Q: The target is a DUF1798 domain-containing protein from Staphylococcus: MDTMLINDLINELHTIEDRYNIVKNSETNYDFYEVVYPYSQAIDTKLENLIKLKPQIIQLSYMNANKFDLLIKSYKELSVDCHFYRTSKKLFNEKLKAVNYDLNYIYQTIEG

The starting nanobody, numbered sequentially, is: EVQLVESGGGLVQAGGSLRLSCVASGIILSLYTIAWYRQPPGNERDWVATIDRYATKYADSVKGRFTVSRDNAKNTLYLQMNSLEPEDTATYYCWDARHDIWGQGTLVTVSS

The two are predicted to dock like this:
């Protein structure tokens, strides 16, 4: 199973978190067409590659189809929502923690 | 430990140029979002510019005059300030969005 993709997605959460912190500190949104849309498309491409691994990932002890689908949905939402000041800090951070936990679980379980 | 150290501030006449440096230690700068802020005398800190892996972003007041760049080999961020105006007089800080770490600041004074 390709752990480089999973590690890349874990590292990409740093950009997502950093952009959100900038937005909250500056009170200034990112431009949707110049920044958000191209970024979200790049993330969607990475997530399509992760979806190809779904049959193997859902066999892990703490994973199942529903948790995996939620992981994908949540990651997509983070990749957009991090760019806007109106995004709730509480809900964003909860979702970020959940996605980070799931990806690290998958990564560590495969790497051993 | 994460440290940010700004330098390059000084006295300059209106219309002049300065280049500020922000040297980072304890992080690999290219993996993190770093921002420039400034604090005019007697005022709050204002966001100036941000750089991450994909994009730079500038406050409207400095767009076209200021440029952020990065030297990854030296783990250093630069702020090139051209066409300086008296209203650019401030203490300039770099900020690590991930760790909420500020540098000590470097003073820029623009005389008329």
């Amino acid at each position: 199973m390709d752990t480089m993709l999973i590690n890349d997605l874990i590292n990409e959460l740093h950009t997502i978190e950093d952009r959100y912190n900038i937005v909250k500190n500056s009170e200034t949104n990112y431009d949707f067409y110049e920044v958000v849309y191209p970024y979200s498309q790049a993330i969607d491409t990475k997530l399509e590659n992760l979806i190809k691994l779904k049959p193997q990932i859902i066999q892990l002890s703490y994973m199942n189809a529903n948790k995996f689908d939620l992981l994908i949905k949540s990651y997509k939402e983070l990749s957009v929502d991090c760019h806007f000041y109106r995004t709730s800090k509480k809900l964003f951070n909860e979702k970020l923690k959940a996605v980070n936990y799931d990806l690290n679980y998958i990564y560590q379980t495969i790497e051993g | 430990e994460v440290q940010l150290v700004e330098s390059g501030g000084g006295l300059v006449q209106a219309g002049g140029s300065l280049r500020l440096s922000c040297v980072a230690s304890g992080i690999i700068l290219s993996l993190y979002t770093i921002a420039w802020y400034r604090q005019p005398p007697g005022n709050e800190r204002d966001w100036v510019a941000t750089i991450d892996r994909y994009a730079t972003k500038y406050a409207d007041s400095v767009k076209g005059r200021f440029t952020v760049s990065r030297d990854n080999a030296k783990n250093t961020l630069y702020l090139q300030m051209n066409s300086l105006e008296p209203e650019d007089t401030a203490t300039y800080y770099c900020w690590d969005a991930r760790h909420d770490i500020w540098g000590q600041g470097t003073l820029v004074t623009v005389s008329s």

All structures and outcomes here are model predictions, not experimental results.

Q: Say whether T33S with D52V raises predicted binding.

A: It doesn't; it lowers it sharply, leaving no reliable pose. In the binder's CDR1, Thr33 hydrogen-bonds to target Asp18 and rests against Ile22, while Asp52 in CDR2 forms a salt bridge with target Arg19. Serine keeps the hydroxyl, but valine cannot pair with a charge, so the bridge may be the costlier loss.

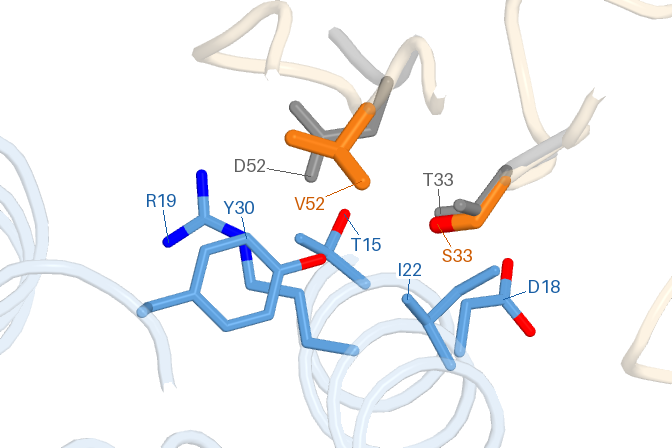
T33S and D52V overlaid on the earlier pose near target Asp18, Arg19 and Ile22, with old side chains gray, new ones orange and target residues blue. Each close-up shows one of several predicted models, with close polar atoms joined by dashes; the description keeps to bonds found in a majority of the models.

Q: Is predicted binding lower or higher after K57Y and R98Q?

A: Much lower, with no dependable placement. Binder Lys57 in CDR2 hydrogen-bonds to the backbone of Asn29 and lies against Tyr30 in a target loop. Binder Arg98 in CDR3 hydrogen-bonds to target His14 and salt-bridges to Asp18. Both edits remove a positive charge, and either could be responsible.

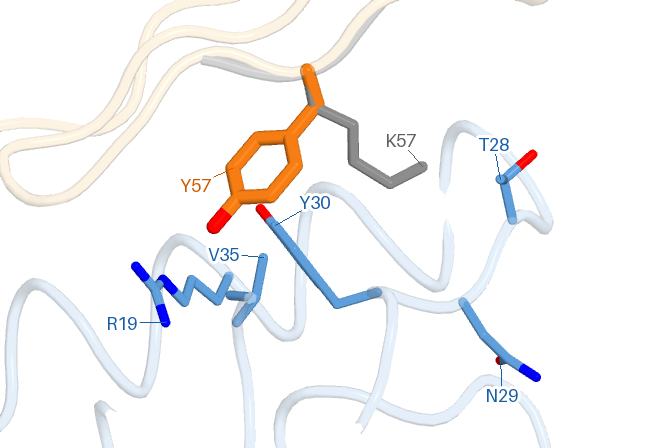
K57Y overlaid on the earlier pose near target Asn29 and Tyr30.

Q: Does the T50W, R98L variant enhance modelled binding?

A: No, it greatly reduces it, and the pose becomes uncertain. Binder Thr50 in CDR2 sits against target Ile22, where tryptophan may be too bulky. Leucine at 98 can offer neither arginine's hydrogen bond nor its charge.

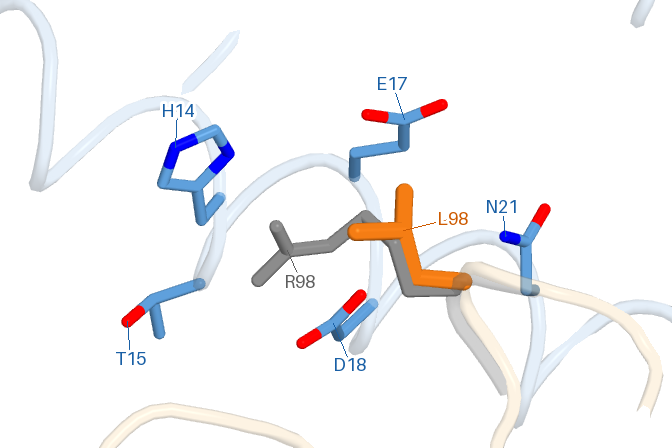
R98L overlaid on the earlier pose near target His14 and Asp18.

Q: With Y32S and T50L, is predicted binding tightened or loosened?

A: Loosened considerably, by the look of it, with no convincing pose. Binder Tyr32 makes no steady target contact, though it might support CDR1. Leucine at 50 should suit the hydrophobic target Ile22, but like tryptophan it is larger than threonine, so space may be limiting.

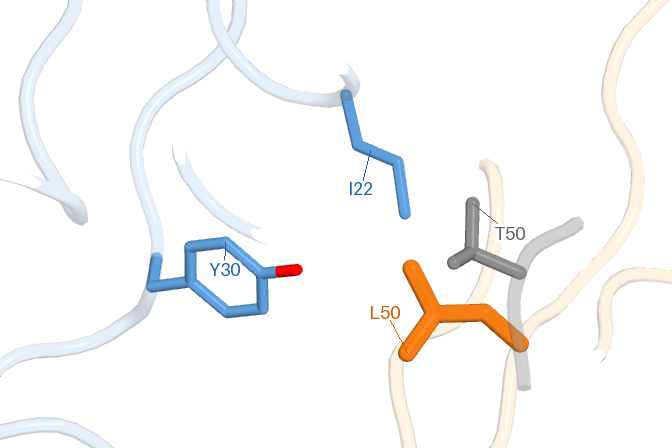
T50L near target Ile22 and Tyr30.

Q: What are Y32F and R98Y likely to do to binding?

A: Likely diminish it greatly; no trustworthy pose emerges. Binder position 32 loses only a hydroxyl, while tyrosine at 98 cannot salt-bridge to target Asp18. That makes R98Y the stronger suspect.

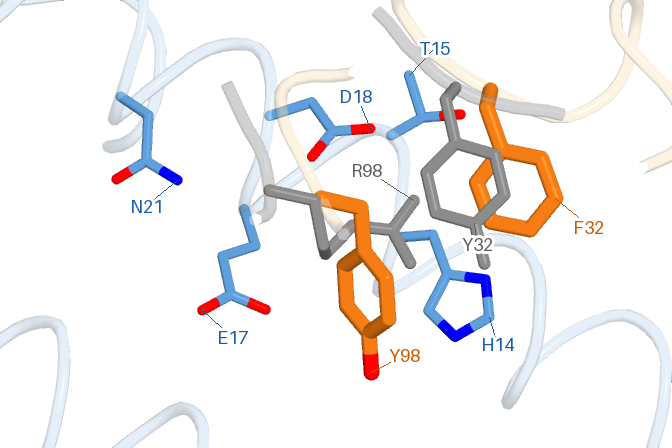
R98Y and Y32F near target His14 and Asp18.

Q: Classify the predicted effect of T33I with A35V on affinity: enhancing, neutral or detrimental?

A: Strongly detrimental, with the binder's position unresolved. Isoleucine removes the hydroxyl that binder Thr33 offers target Asp18. Binder Ala35, also in CDR1, only grazes target Ile22, and enlarging both residues may crowd this helix. The starting sequence remains the working design.

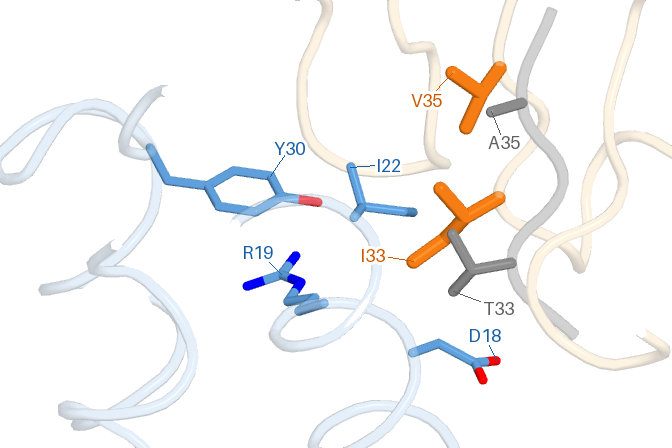
T33I and A35V near target Asp18 and Ile22.

Q: Say whether L31N with A55V raises predicted binding.

A: It does, by a large margin. In CDR2, binder Ala55 only brushes target Arg19, whereas valine nestles against Val35 in a target loop. Binder position 31 in CDR1 makes no lasting contact as leucine or asparagine. The new hydrophobic contact is a plausible cause, though the edits are not separated. Both enter the working design.

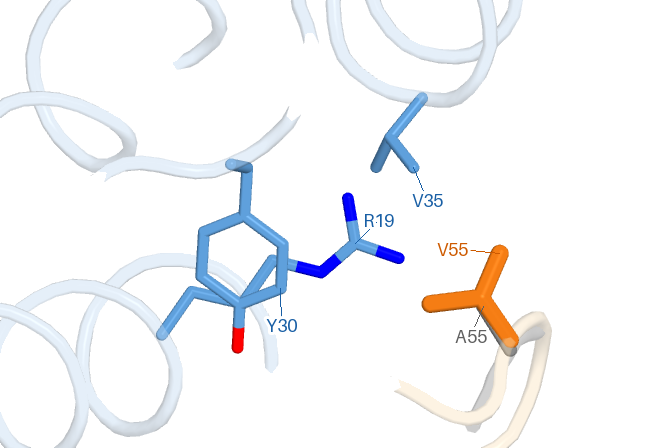
A55V near target Arg19, Tyr30 and Val35.

Q: Is predicted binding lower or higher after I28T and K57L?

A: Higher. Binder Lys57 gives up hydrogen bonds to target Thr28 and the Asn29 backbone, while leucine keeps the Tyr30 contact and adds Val35, both suitable partners for a nonpolar chain. Binder Val55 loses target Val35, and binder Ala97 gains target Asp18. The binder's own position 28, in CDR1, has no steady contact either way. Which edit helps is unclear, and both are kept.

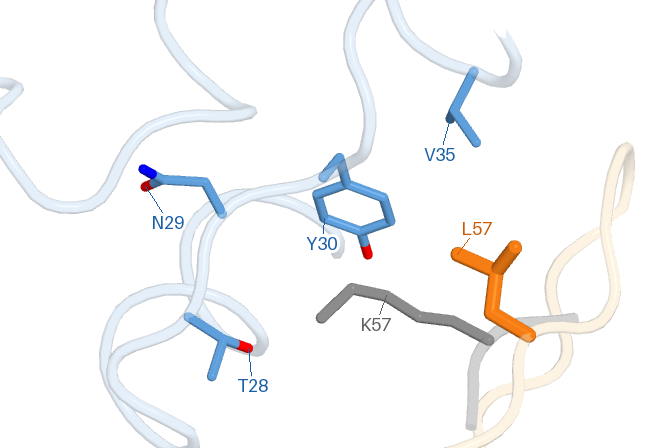
K57L near target Thr28, Asn29, Tyr30 and Val35.

Q: Does the L57K, H99D variant enhance modelled binding?

A: No, binding is essentially unaltered. Binder Lys57 recovers its hydrogen bonds to the target loop, Val55 regains target Val35, and framework Trp47 reaches target Thr28, while Ala97 loses target Asp18. Binder position 99 in CDR3 makes no steady contact before or after. The loop's polar and nonpolar contacts may be worth about the same. The working design keeps Leu57 and His99.

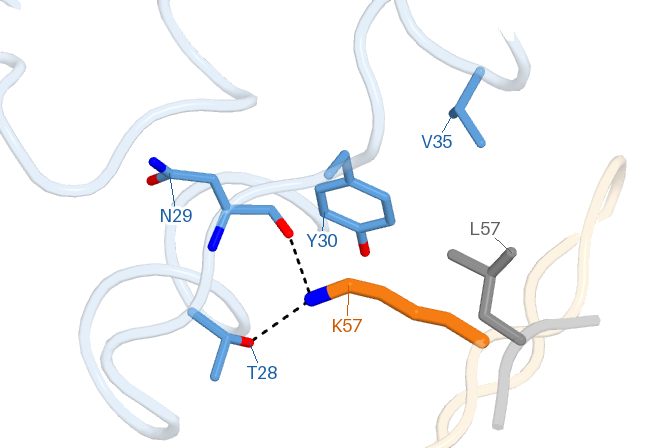
L57K near target Thr28, Asn29, Tyr30 and Val35.

Q: With R53H and R98N, is predicted binding tightened or loosened?

A: Much loosened, by the look of it. Binder Arg53 in CDR2 salt-bridges to target Glu12, although it also lies near the like-charged Lys46; histidine merely skims target Thr15. Binder Asn98 hydrogen-bonds to target Asp18 but lacks arginine's charge and its contact with His14. Losing both salt bridges probably outweighs any relief from repulsion.

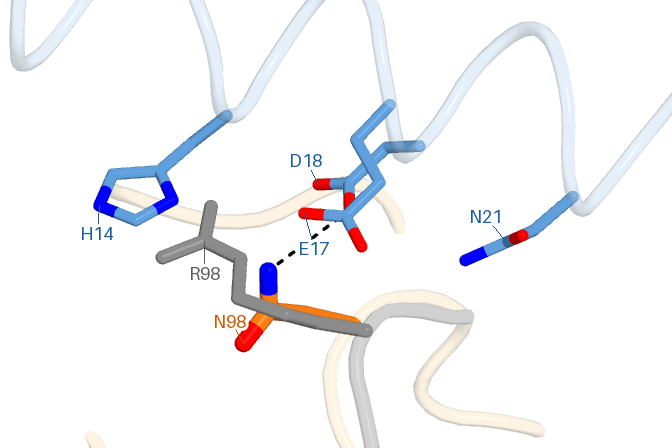
R98N near target His14 and Asp18.

Q: What are T33G, L57K and H99D likely to do to binding?

A: Likely enhance it. Since L57K with H99D is neutral, the gain points to T33G. Glycine gives up threonine's side-chain contacts with target Asp18 and Ile22 but keeps the backbone hydrogen bond to Asp18. The binder's framework Tyr37 gains a hydrogen bond to the backbone of target Ser26, and the other shifts repeat those seen with L57K and H99D alone. Removing the side chain may let the binder settle better against the helix. All three edits join the working design.

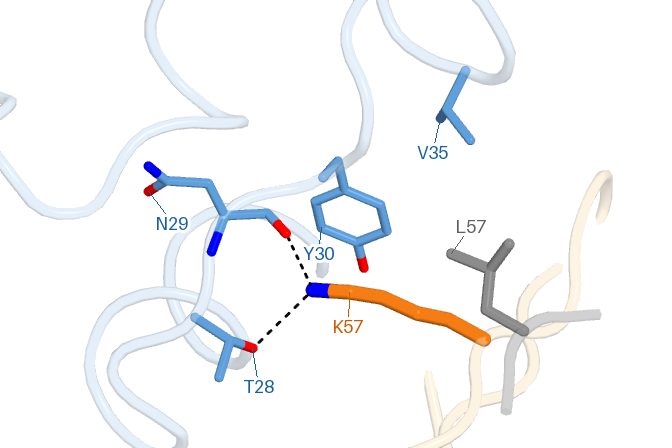
L57K beside target Thr28, Asn29, Tyr30 and Val35.

Q: Classify the predicted effect of Y32A with Y54E: enhancing, neutral or detrimental?

A: Strongly detrimental. Binder Tyr54 in CDR2 hydrogen-bonds to target Glu12 and lies against it, Thr15 and Tyr39. Glutamate holds none of these contacts and may be repelled by Glu12. Binder position 32 only grazes target Asp18 either way. Binder Asp52 and Arg53 gain contacts, but Tyr37, Trp47 and Lys57 lose some around target Ser26 to Asn29, suggesting that the binder shifts.

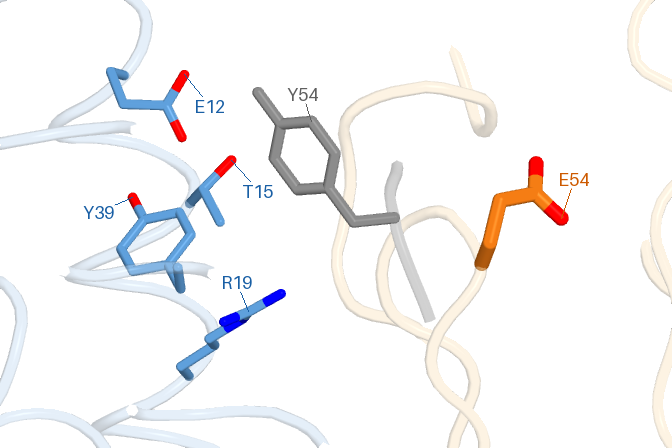
Y54E near target Glu12, Thr15 and Tyr39.

Q: Say whether G33N with D52I raises predicted binding.

A: It doesn't; it lowers it steeply, and no credible pose remains. Asparagine puts bulk back beside target Asp18, while isoleucine leaves target Arg19 without its acidic partner. Either could contribute.

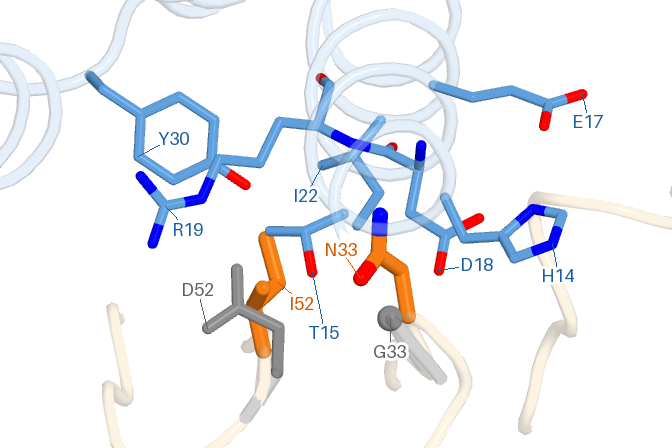
D52I and G33N overlaid on the earlier pose near target Asp18, Arg19 and Ile22.

Q: Is predicted binding lower or higher after D52Y and R98Y?

A: Far lower, without a reliable pose. Tyrosines can hydrogen-bond, but they cannot replace the binder's salt bridges to target Arg19 and Asp18. These neighbouring, opposite charges seem each to need a charged partner.

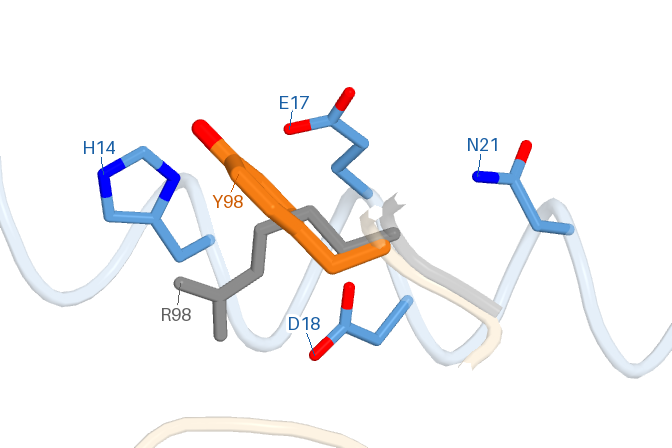
R98Y overlaid on the earlier pose near target His14 and Asp18.

Q: Does the T28I, I34L variant enhance modelled binding?

A: No, it is about the same. Neither of these binder CDR1 positions contacts the target steadily, before or after, which may explain the tolerance. The working design keeps Thr28 and Ile34.

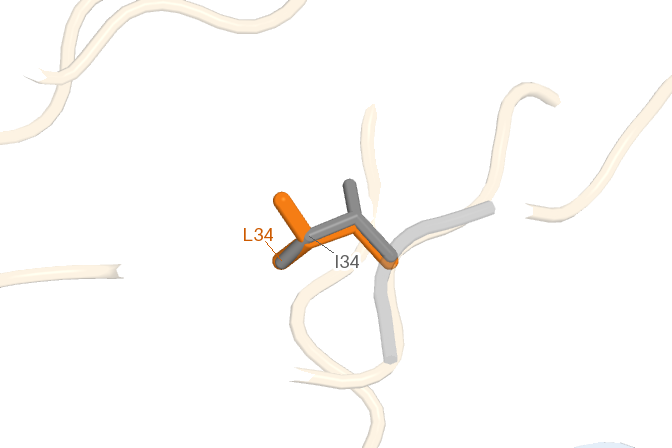
I34L, with no target residue close enough to be drawn.

Q: With D52T and V55F, is predicted binding tightened or loosened?

A: Loosened greatly, by the look of it, with the pose in doubt. Threonine at binder position 52 is polar but cannot salt-bridge to target Arg19. Phenylalanine may be too large for the spot where binder Val55 meets target Val35.

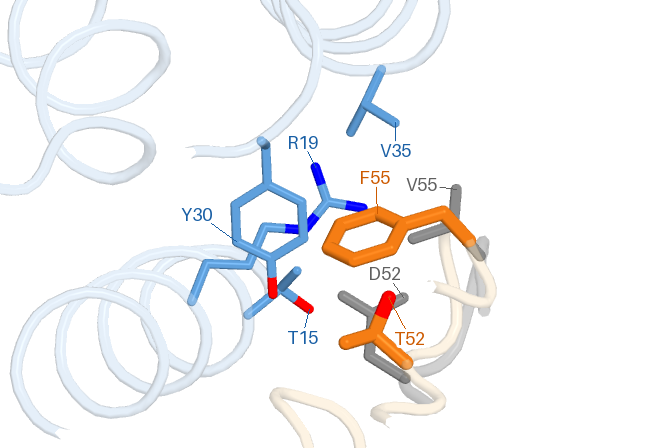
V55F and D52T overlaid on the earlier pose near target Arg19, Tyr30 and Val35.

Q: Which design comes out best overall?

A: The working design carrying I28T, L31N, T33G, A55V and H99D, with Lys57 restored: EVQLVESGGGLVQAGGSLRLSCVASGITLSNYGIAWYRQPPGNERDWVATIDRYVTKYADSVKGRFTVSRDNAKNTLYLQMNSLEPEDTATYYCWDARDDIWGQGTLVTVSS

It is predicted to bind far better than the start, with a confidently modelled interface.

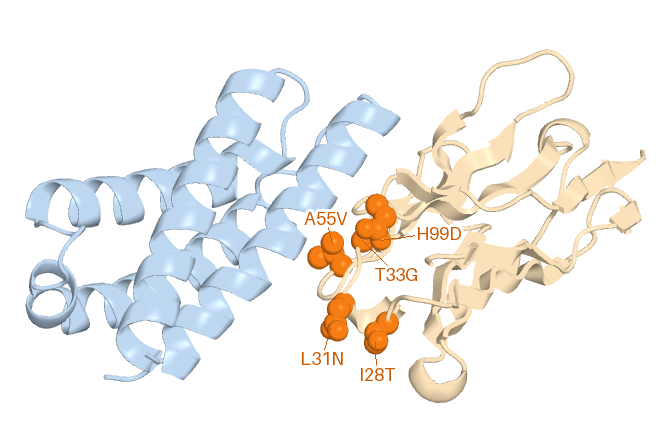
The whole final complex, with the target pale blue, the binder pale orange and side chains that differ from the start as orange spheres.

Q: What does this target want from a binder?

A: The predictions favor matched charges along its helix: binder Asp52 for target Arg19, Arg98 for Asp18, and Arg53 for Glu12, with Tyr54 covering target Glu12, Thr15 and Tyr39. Every variant replacing one of these fares far worse, though always alongside another edit.

Near target Asp18 and Ile22, they favor small binder residues: glycine at 33, with Thr50 and Ala35 retained. Binder Trp95 and Ala97 cover target Asn21 and Ile22, while Tyr37 and Trp47 meet Asn25 and Ser26; these stay unedited, so their importance is untested. At the target loop, a compact hydrophobic residue such as binder Val55 suits Val35, and position 57 accepts lysine or leucine.

The predictions argue against neutralizing the salt bridges, putting an acid at binder position 54, or adding bulk against target Ile22.